# Engineering an antibody Fv against the thioesterase YbgC

The target is the acyl-CoA thioester hydrolase YbgC from Alphaproteobacteria.

Target sequence: MTHRFPVRVYYEDTDMGGIVYHANYLKFIERARSAWVRDLGIDQNAMRERDGVIFAVRRVEADYLGPAKFDDALEVETRTVQVTGARLVMEQVVTRGAVRLFQAVVTVVCVNEAGQPARLPANIRLQLH

Starting Fv, numbered sequentially along each chain: VH: QVQLVQSGAEVKKPGSSVKVSCKASGGTFGGYFMHWVRQAPGQGLEYLGYIYPGFGFTNYNEKFKGRVTITADKSTSTAYMELSSLRSEDTAVYYCARESHSKESPNSYYWGQGTMVTVSS VL: DVVMTQSPLSLPVTLGQPASISCRSSQSLDYSHSSNYLYWFQQRPGQSPRRLIYKVSNRDSGVPDRFSGSGSGTDFTLKISRVEAEDVGVYYCMQDFQNLYTFGQGTKLEIK

Structure prediction before any mutation:
């Protein structure tokens, strides 16, 4: 299942040449992951407070494929590639219409207060269905 | 004030190649899109593709993919469009156009004067 | 691929008369949270094109206020409130969202 999250490019997202600064694509896809988690009914504050666990990004592999400009209407597409007991791998693609501008494979883990691996929430582990 | 000056008219034989230049004055050369558009005699505008020289992004109209190459030389502030395997239907005026979204010159759009390329035997 | 269709292709007008040019895209240009990527260009006889309107309705620098653009989805319109002799030329709509630029066929505006 593919989650879709809209992003509007603001002036602050762009570099001196008026295109999205490459690091800001990471912010766009992070917002999309946060929205995806919320849409699954997961309360990240409760996770931290009650379970002592948080999500952490372990790895991002990214390709920059084309430019986005101020005031562009973009969409972040997020899909699950792999889910294990402790690890979530996602593909995230930023598009402008039919054109891919950025794509990434993101590895997310759960960690406890000691920084050690912890189990993903059960409702994430079930999302392959 | 930005000006785009294109190379002069060319007469070519079928099967050959042409390389049209477009020299920009003013502004940062790599901070904008350089588009290429052509217009056959008595016909409308037809898009070829662009380069964003700052990061080397290019994209080409699929109709011309494999025959068109768009490049840039930052040291001379010049973009180039090369069209290979020329046919008589490639006879047209070729325009470069500069589109800027830079914070120095937002929402600006300038055209070169056009370069006539005639393909005949 | 997106096809841009203009109507009419030939538009004879009397000086001082209003003129209206229609542009229809084969796919909606309203995407997600509604930036419209429809543009209008003017090409006077013997000249390079120039941009008149960007993003449906915004006049480019130096474009007289008698030019206005409107529309959404698949249907867009360029209007000239009072045609002047200098307005003779060919007008093109262009999309910049679904693919690389795609131009309409052009509308030739002539004084009759």
């Amino acid at each position: 299942m593919t989650h879709r999250f809209p992003v509007r490019v603001y002036y602050e997202d762009t570099d001196m040449g008026g295109i999205v600064y490459h690091a800001n694509y990471l912010k766009f896809i992070e917002r999309a992951r946060s929205a995806w988690v919320r849409d699954l009914g997961i309360d990240q504050n409760a996770m931290r407070e009650r379970d002592g666990v948080i999500f952490a990004v372990r790895r991002v592999e990214a390709d920059y494929l084309g430019p986005a400009k101020f005031d562009d209407a973009l969409e972040v597409e997020t899909r699950t590639v792999q889910v294990t007991g402790a690890r979530l791998v996602m593909e995230q693609v930023v598009t402008r219409g039919a054109v891919r501008l950025f794509q990434a494979v993101v590895t997310v883990v759960c960690v406890n207060e000691a920084g050690q691996p912890a189990r993903l929430p059960a409702n994430i582990r079930l999302q392959l269905h | 004030q930005v000006q785009l000056v294109q190379s002069g008219a060319e007469v070519k034989k079928p099967g050959s190649s042409v390389k049209v230049s477009c020299k920009a004055s003013g502004g940062t050369f790599g901070g904008y899109f350089m588009h290429w558009v052509r217009q056959a005699p008595g016909q409308g505008l037809e898009y070829l593709g662009y380069i964003y020289p700052g990061f080397g992004f290019t994209n080409y109209n699929e109709k011309f993919k494999g025959r068109v190459t768009i490049t840039a030389d930052k040291s001379t502030s010049t973009a180039y469009m090369e069209l290979s395997s020329l046919r008589s239907e490639d006879t047209a005026v070729y325009y470069c156009a500069r589109e800027s979204h830079s914070k120095e010159s937002p929402n600006s759009y300038y055209w070169g004067q056009g370069t006539m390329v005639t393909v005949s035997s | 691929d997106v096809v841009m269709t203009q109507s009419p292709l030939s538009l004879p007008v009397t000086l001082g008369q209003p003129a209206s040019i229609s542009c229809r895209s084969s796919q909606s240009l309203d995407y997600s949270h509604s930036s419209n990527y429809l543009y209008w260009f003017q090409q006077r006889p013997g000249q390079s094109p120039r941009r008149l309107i960007y993003k449906v309705s915004n006049r480019d620098s130096g474009v007289p206020d008698r030019f206005s653009g409107s529309g959404s989805g698949t249907d867009f319109t360029l209007k000239i409130s009072r045609v002047e002799a200098e307005d003779v030329g060919v007008y093109y709509c262009m999309q910049d969202f679904q693919n690389l630029y795609t131009f309409g066929q052009g509308t030739k505006l002539e004084i009759k």

Every structure and every effect on binding described here is a computed prediction, with no measurement behind it.

## Mutant 1

Light p.Tyr31Thr and light p.Ser32His leave predicted affinity about level with the starting design, which remains the baseline. Light Tyr31 packs against target Glu75 and hydrogen bonds to it, whereas the shorter threonine rests on target Ala73. The histidine reaches target Pro6, Val7 and Ala73, bonding to the backbone of Val7 and Leu74. These gains may offset the lost grip on Glu75.

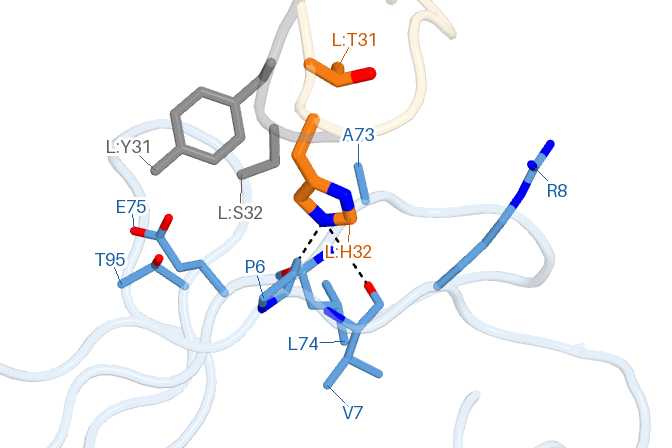
Light p.Ser32His and p.Tyr31Thr, with old side chains gray, new ones orange, and target residues including Val7, Ala73 and Glu75 blue. Throughout, dashed lines are the polar contacts of just the one model drawn; the discussion ignores those that don't recur across predictions.

## Mutant 2

With heavy p.Phe57Val and heavy p.Lys103Trp, predicted affinity decreases sharply. In the baseline, heavy Phe57 covers target Leu65, Gly66 and Pro67, while heavy Lys103 hydrogen bonds to target Tyr11, Thr14 and Met16. Valine may be too short and tryptophan too bulky to replace them, but the mutant has no reliable pose to confirm this.

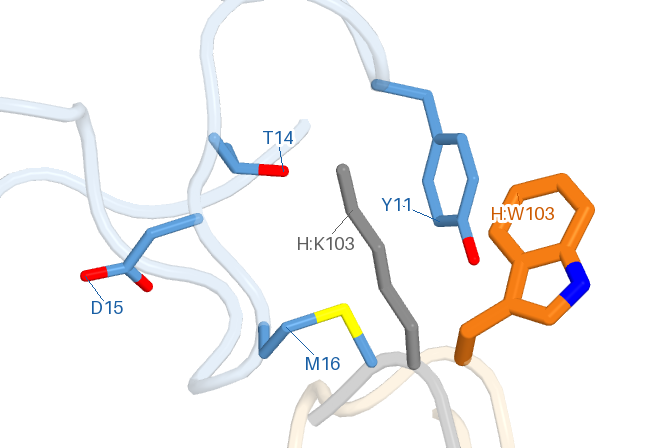
Heavy p.Lys103Trp, laid onto the baseline pose beside target Tyr11, Thr14, Asp15 and Met16.

## Mutant 3

Heavy p.Tyr52Glu and light p.His33Trp bring a large decrease in predicted affinity. Heavy Tyr52 normally lies against target Ile19 and bonds to the Gly17 backbone, and light His33 touches target Pro6. The mutant cannot be placed with confidence, though a carboxylate seems a poor substitute for a ring beside a hydrophobic isoleucine.

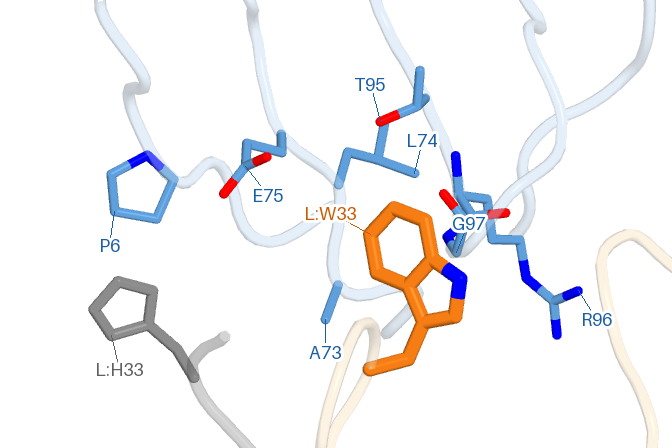
Light p.His33Trp, overlaid on the baseline pose near target Pro6, Ala73 and Glu75.

## Mutant 4

Pairing heavy p.Phe57His with heavy p.Ser102Leu decreases predicted affinity. Histidine offers a more polar ring to the target's Leu65 to Pro67 stretch, and leucine adds bulk where heavy Ser102 sits against target Gly17. Either could spoil the fit, but the new binding geometry is uncertain.

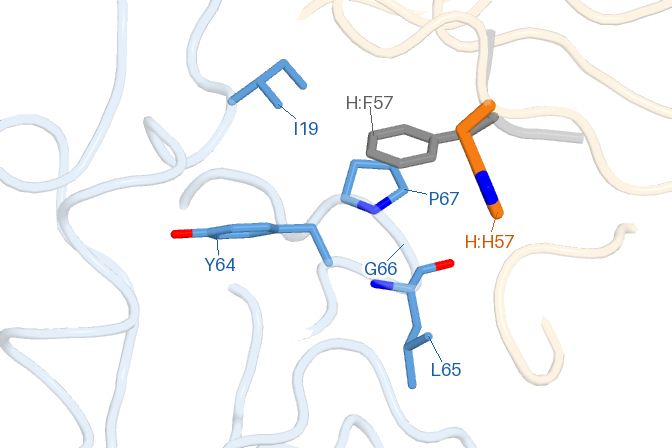
Heavy p.Phe57His beside target Leu65, Gly66 and Pro67.

## Mutant 5

After heavy p.Phe55Ser and light p.Phe97Ile, predicted affinity is essentially unchanged, so the baseline stays. The serine gives up the packing against target Ile19, and the isoleucine only grazes the loop around target Gly97. Meanwhile, heavy Glu99 gains a salt bridge to target Lys69. Either the rings contribute little here or such adjustments compensate.

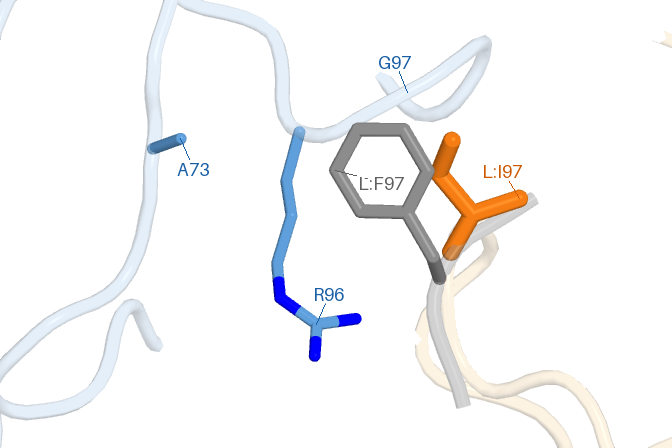
Light p.Phe97Ile near target Ala73, Arg96 and Gly97.

## Mutant 6

Light p.Tyr31Asn and light p.Gln98Ser increase predicted affinity, and both enter the baseline. The asparagine trades the tyrosine's contact with target Glu75 for a hydrogen bond to the Ala73 backbone, a task suited to a short amide. Light residue 98 only brushes target Ala98 and Val99 before and after.

Elsewhere, the backbones of heavy His101 and Ser102 gain bonds to target Tyr11, and Ser102 also bonds to target Gly17, while heavy Tyr52 and Lys103 lose bonds. A subtle reseating of the Fv may therefore contribute.

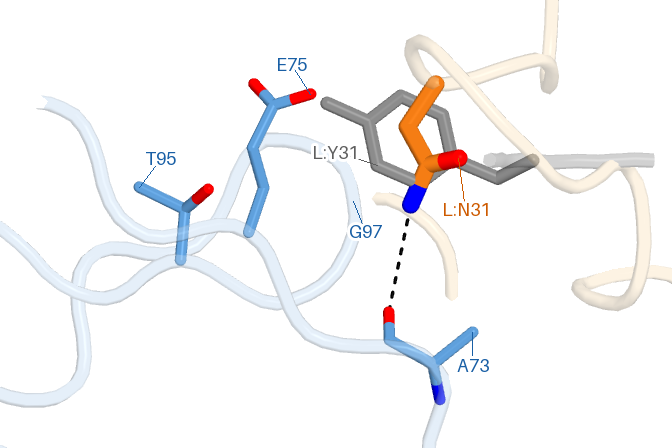
Light p.Tyr31Asn among target Ala73, Glu75, Thr95 and Gly97.

## Mutant 7

Heavy p.Ser102Arg with light p.Ser32Ile decreases predicted affinity steeply. The arginine keeps the serine's contacts with target Gly17 but loses the backbone bond to target Tyr11. The isoleucine touches target Glu75 yet cannot hydrogen bond to it as light Ser32 does. Lost polar pairing on both chains plausibly contributes to the drop.

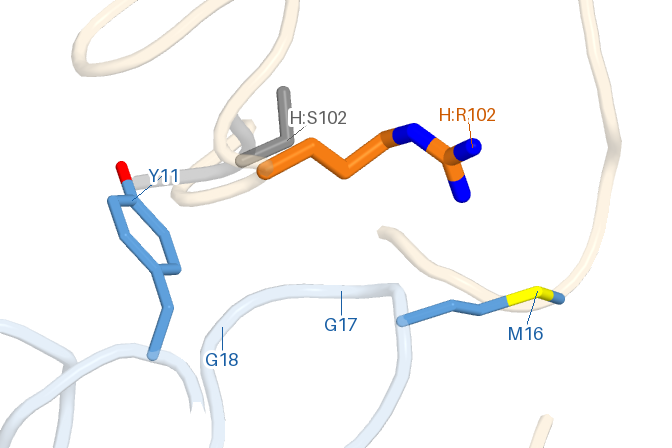
Heavy p.Ser102Arg beside target Tyr11, Met16, Gly17 and Gly18.

## Mutant 8

When light p.Ser34Gly joins light p.Tyr37Arg, predicted affinity decreases. Light Ser34 has little contact to lose, but light Tyr37 lies against target Arg96 and Gly97 and bonds to the backbone of Ala73 and Gly97. The arginine finds a salt bridge with target Asp72 while approaching the positive target residues Lys69 and Arg96. Repulsion may explain why the pose shifts and heavy His101 and Ser102 lose their backbone bonds.

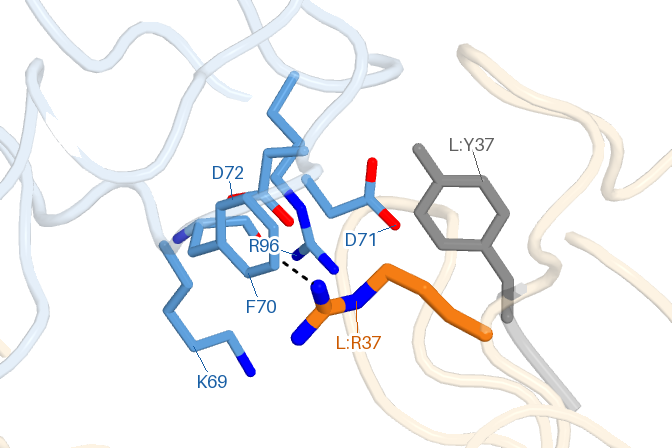
Light p.Tyr37Arg near target Lys69, Asp72 and Arg96, with the old binder laid onto the new pose.

## Mutant 9

Heavy p.Gly31Glu and light p.Asp96Ser make no clear difference to predicted affinity, and neither is kept. The glutamate adds packing against target Met16, where glycine offers no side chain. The serine gives up a salt bridge with target Arg96, although its backbone bonds to target Lys69. Gain and loss may cancel.

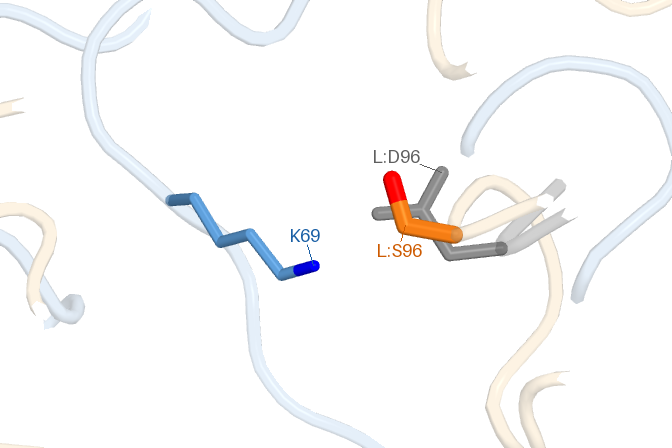
Light p.Asp96Ser beside target Lys69, with the old binder overlaid on the new pose.

## Mutant 10

Combining heavy p.Ser102Ile and light p.Tyr37His greatly decreases predicted affinity. No dependable pose emerges, so any explanation rests on the baseline contacts. A branched isoleucine may crowd target Gly17, and histidine is probably too short to reproduce the tyrosine's bonds to the target backbone at Ala73 and Gly97.

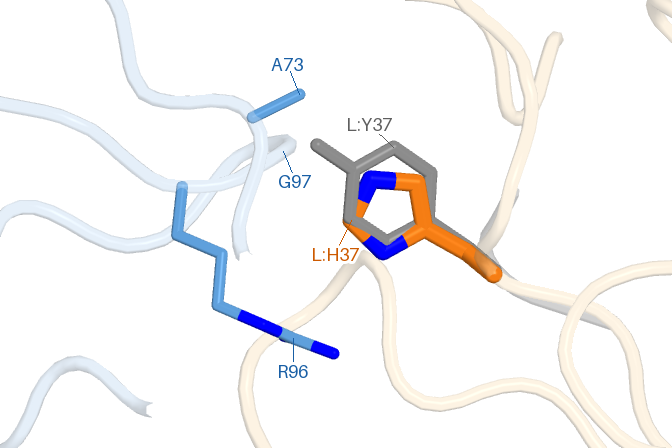
Light p.Tyr37His, placed on the baseline pose near target Ala73, Arg96 and Gly97.

## Mutant 11

With heavy p.Ser102Gly and the reversion light p.Ser98Gln, predicted affinity holds steady, and the baseline keeps both serines. Glycine preserves the backbone bond to target Gly17, suggesting that the serine hydroxyl is dispensable. The restored glutamine again only skims target Ala98 and Val99. This hints that light Asn31 matters more in mutant 6, although the accompanying swap prevents a clean test.

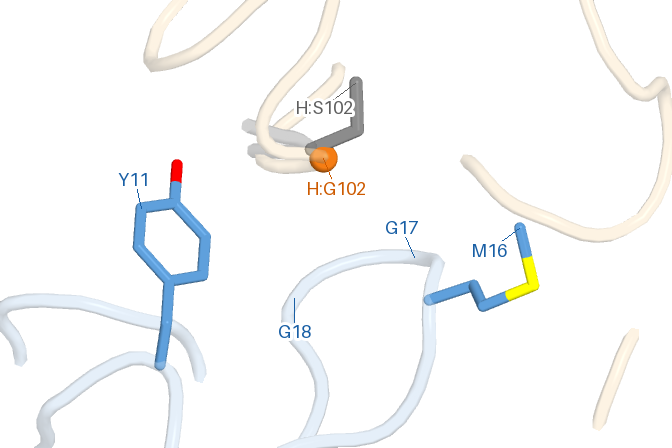
Heavy p.Ser102Gly next to target Tyr11, Met16, Gly17 and Gly18.

## Mutant 12

Heavy p.Gly31Ala and heavy p.Glu99Arg cause a steep decrease in predicted affinity. Both original residues make only glancing contact in the baseline, heavy Gly31 with target Gly17 and heavy Glu99 with target Lys69. Reversing the charge beside that lysine is the likelier cause, but the modelled complex is too uncertain to show it.

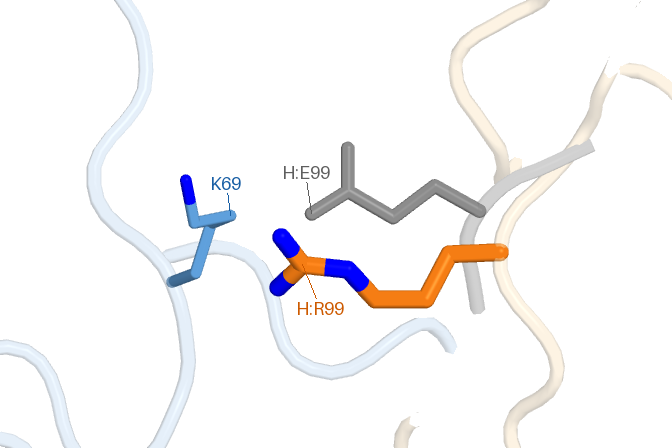
Heavy p.Glu99Arg, laid onto the baseline pose beside target Lys69.

## Mutant 13

For heavy p.Phe33Tyr with heavy p.Ser102Met, predicted affinity decreases by a wide margin. Heavy Phe33 nestles among target Ile19, Pro67 and Lys69, where an added hydroxyl might lack room or a partner. Methionine puts a long side chain at the close approach to target Gly17. Without a trustworthy pose, both explanations remain tentative.

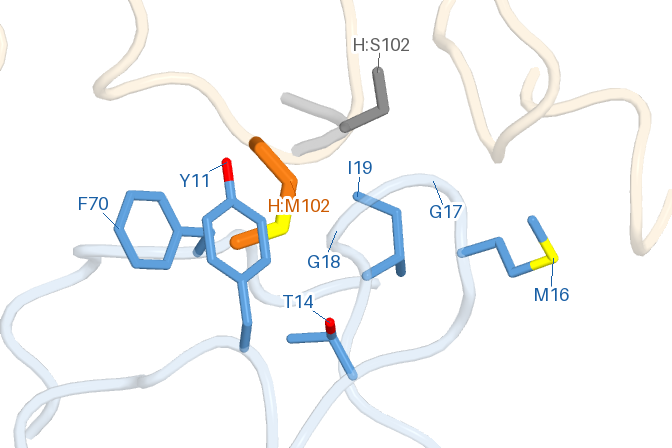
Heavy p.Ser102Met, overlaid on the baseline pose near target Tyr11, Met16, Gly17 and Phe70.

## Mutant 14

Together, heavy p.Gly31Tyr and light p.His33Gly increase predicted affinity and are carried into the baseline. The tyrosine spreads over target Asp15, Met16 and Gly17, a loop that glycine hardly reaches. Heavy Phe55 also gains contact with target Asp15 and Val20, and heavy Tyr50 with target Pro67.

Light Gly33 gives up the histidine's packing against target Pro6 and Ala73 and its bond to the Leu74 backbone. Broader aromatic coverage by the heavy chain probably outweighs this loss, though removing the histidine could itself help the Fv settle.

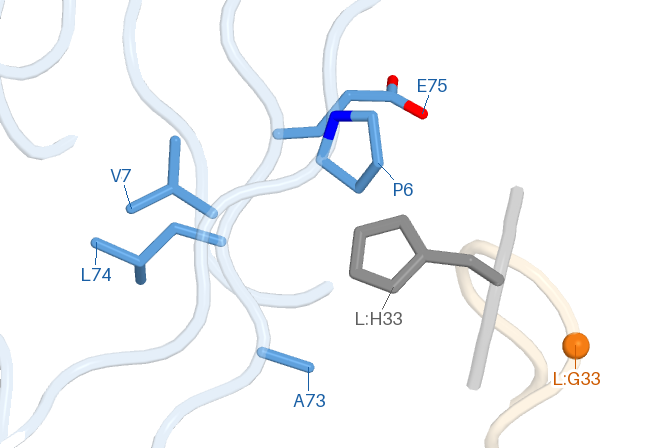
Light p.His33Gly near target Pro6, Ala73 and Leu74.

## Mutant 15

Heavy p.Lys103Tyr plus light p.Tyr37Asp gives a decrease in predicted affinity. Heavy residue 103 rests against target Tyr11 as either lysine or tyrosine. The aspartate, however, makes no lasting contact, abandoning the hold of light Tyr37 on target Arg96 and Gly97. The light swap thus looks the more costly, even though its charge complements arginine.

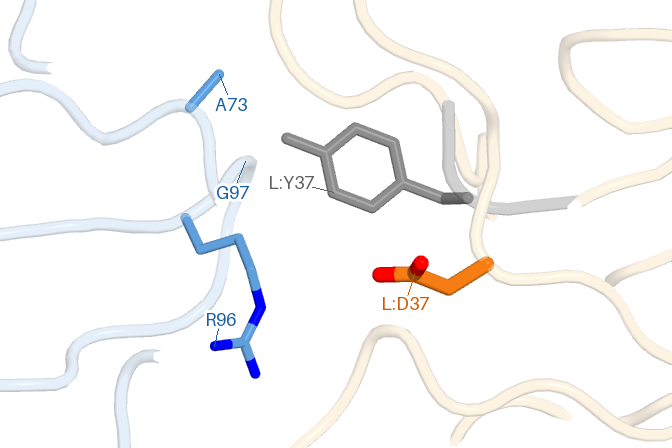
Light p.Tyr37Asp with target Ala73, Arg96 and Gly97.

## Mutant 16

With heavy p.Tyr31Thr and heavy p.Ser102Trp, predicted affinity decreases strongly. Threonine retains contact with target Met16 but no longer covers Asp15 or Gly17. Tryptophan also leans on Met16, losing the serine's backbone bonds to target Tyr11 and Gly17. Both swaps appear to loosen the fit around the same loop.

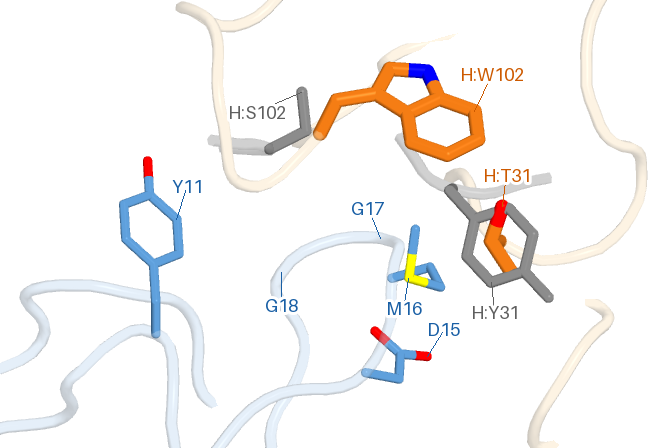
Heavy p.Ser102Trp and p.Tyr31Thr around target Tyr11, Asp15, Met16 and Gly17.

## Mutant 17

Heavy p.Tyr52Ile and light p.Tyr37Gln decrease predicted affinity. Isoleucine still meets target Ile19 and adds Pro67, but it cannot supply the tyrosine's hydrogen bond to target Asp15. Glutamine leaves target Arg96 and Gly97 and merely grazes Asp72. Each position seems to benefit from having both a ring and a hydroxyl.

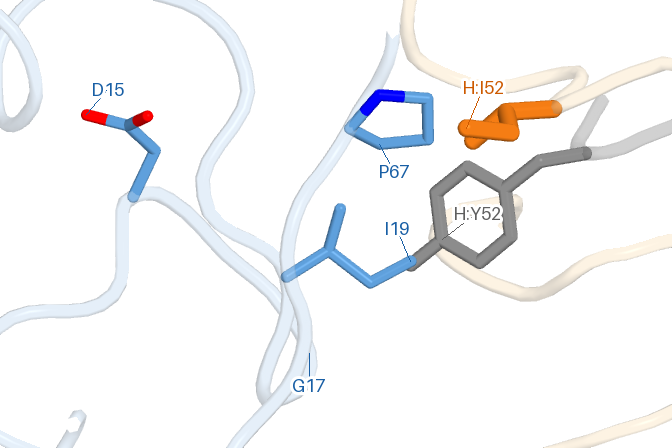
Heavy p.Tyr52Ile among target Asp15, Gly17, Ile19 and Pro67.

## The final design

The best design is mutant 14, which carries heavy p.Gly31Tyr and light p.Tyr31Asn, p.His33Gly and p.Gln98Ser. Its predicted affinity is far higher than that of the starting Fv, and its interface is modelled with moderate confidence.

Final sequence: VH: QVQLVQSGAEVKKPGSSVKVSCKASGGTFGYYFMHWVRQAPGQGLEYLGYIYPGFGFTNYNEKFKGRVTITADKSTSTAYMELSSLRSEDTAVYYCARESHSKESPNSYYWGQGTMVTVSS VL: DVVMTQSPLSLPVTLGQPASISCRSSQSLDNSGSSNYLYWFQQRPGQSPRRLIYKVSNRDSGVPDRFSGSGSGTDFTLKISRVEAEDVGVYYCMQDFSNLYTFGQGTKLEIK

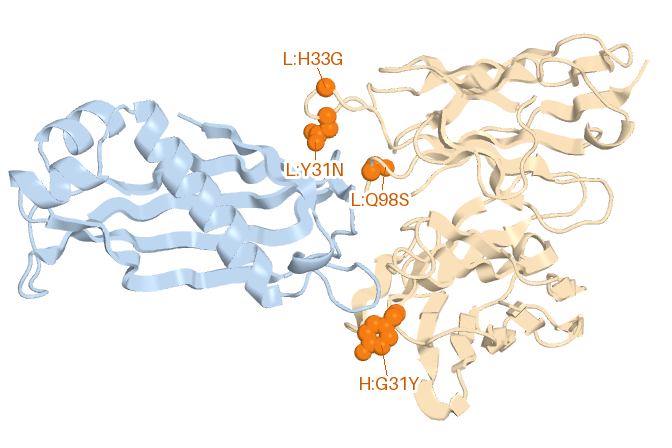
The final complex, with the target pale blue, the binder pale orange and side chains that differ from the start as orange spheres.

## What YbgC wants from a binder

The predictions favor aromatic coverage of the target loops around Asp15 to Ile19 and Leu65 to Lys69, supplied by heavy Tyr31, Phe33, Tyr52 and Phe57. They favor serine or glycine at heavy position 102, where the backbone pairs with target Gly17. On the light chain, they favor Tyr37 against target Arg96 and Gly97, with compact polar residues such as Asn31 and Ser32 nearby. Acidic heavy Glu99 and light Asp96 complement the target's Lys69 and Arg96 patch, although Asp96 appears replaceable.

Because the swaps come in pairs, each preference is an inference. The predictions argue most consistently against bulk at heavy position 102, replacement of light Tyr37, and new positive charge near target Lys69 and Arg96.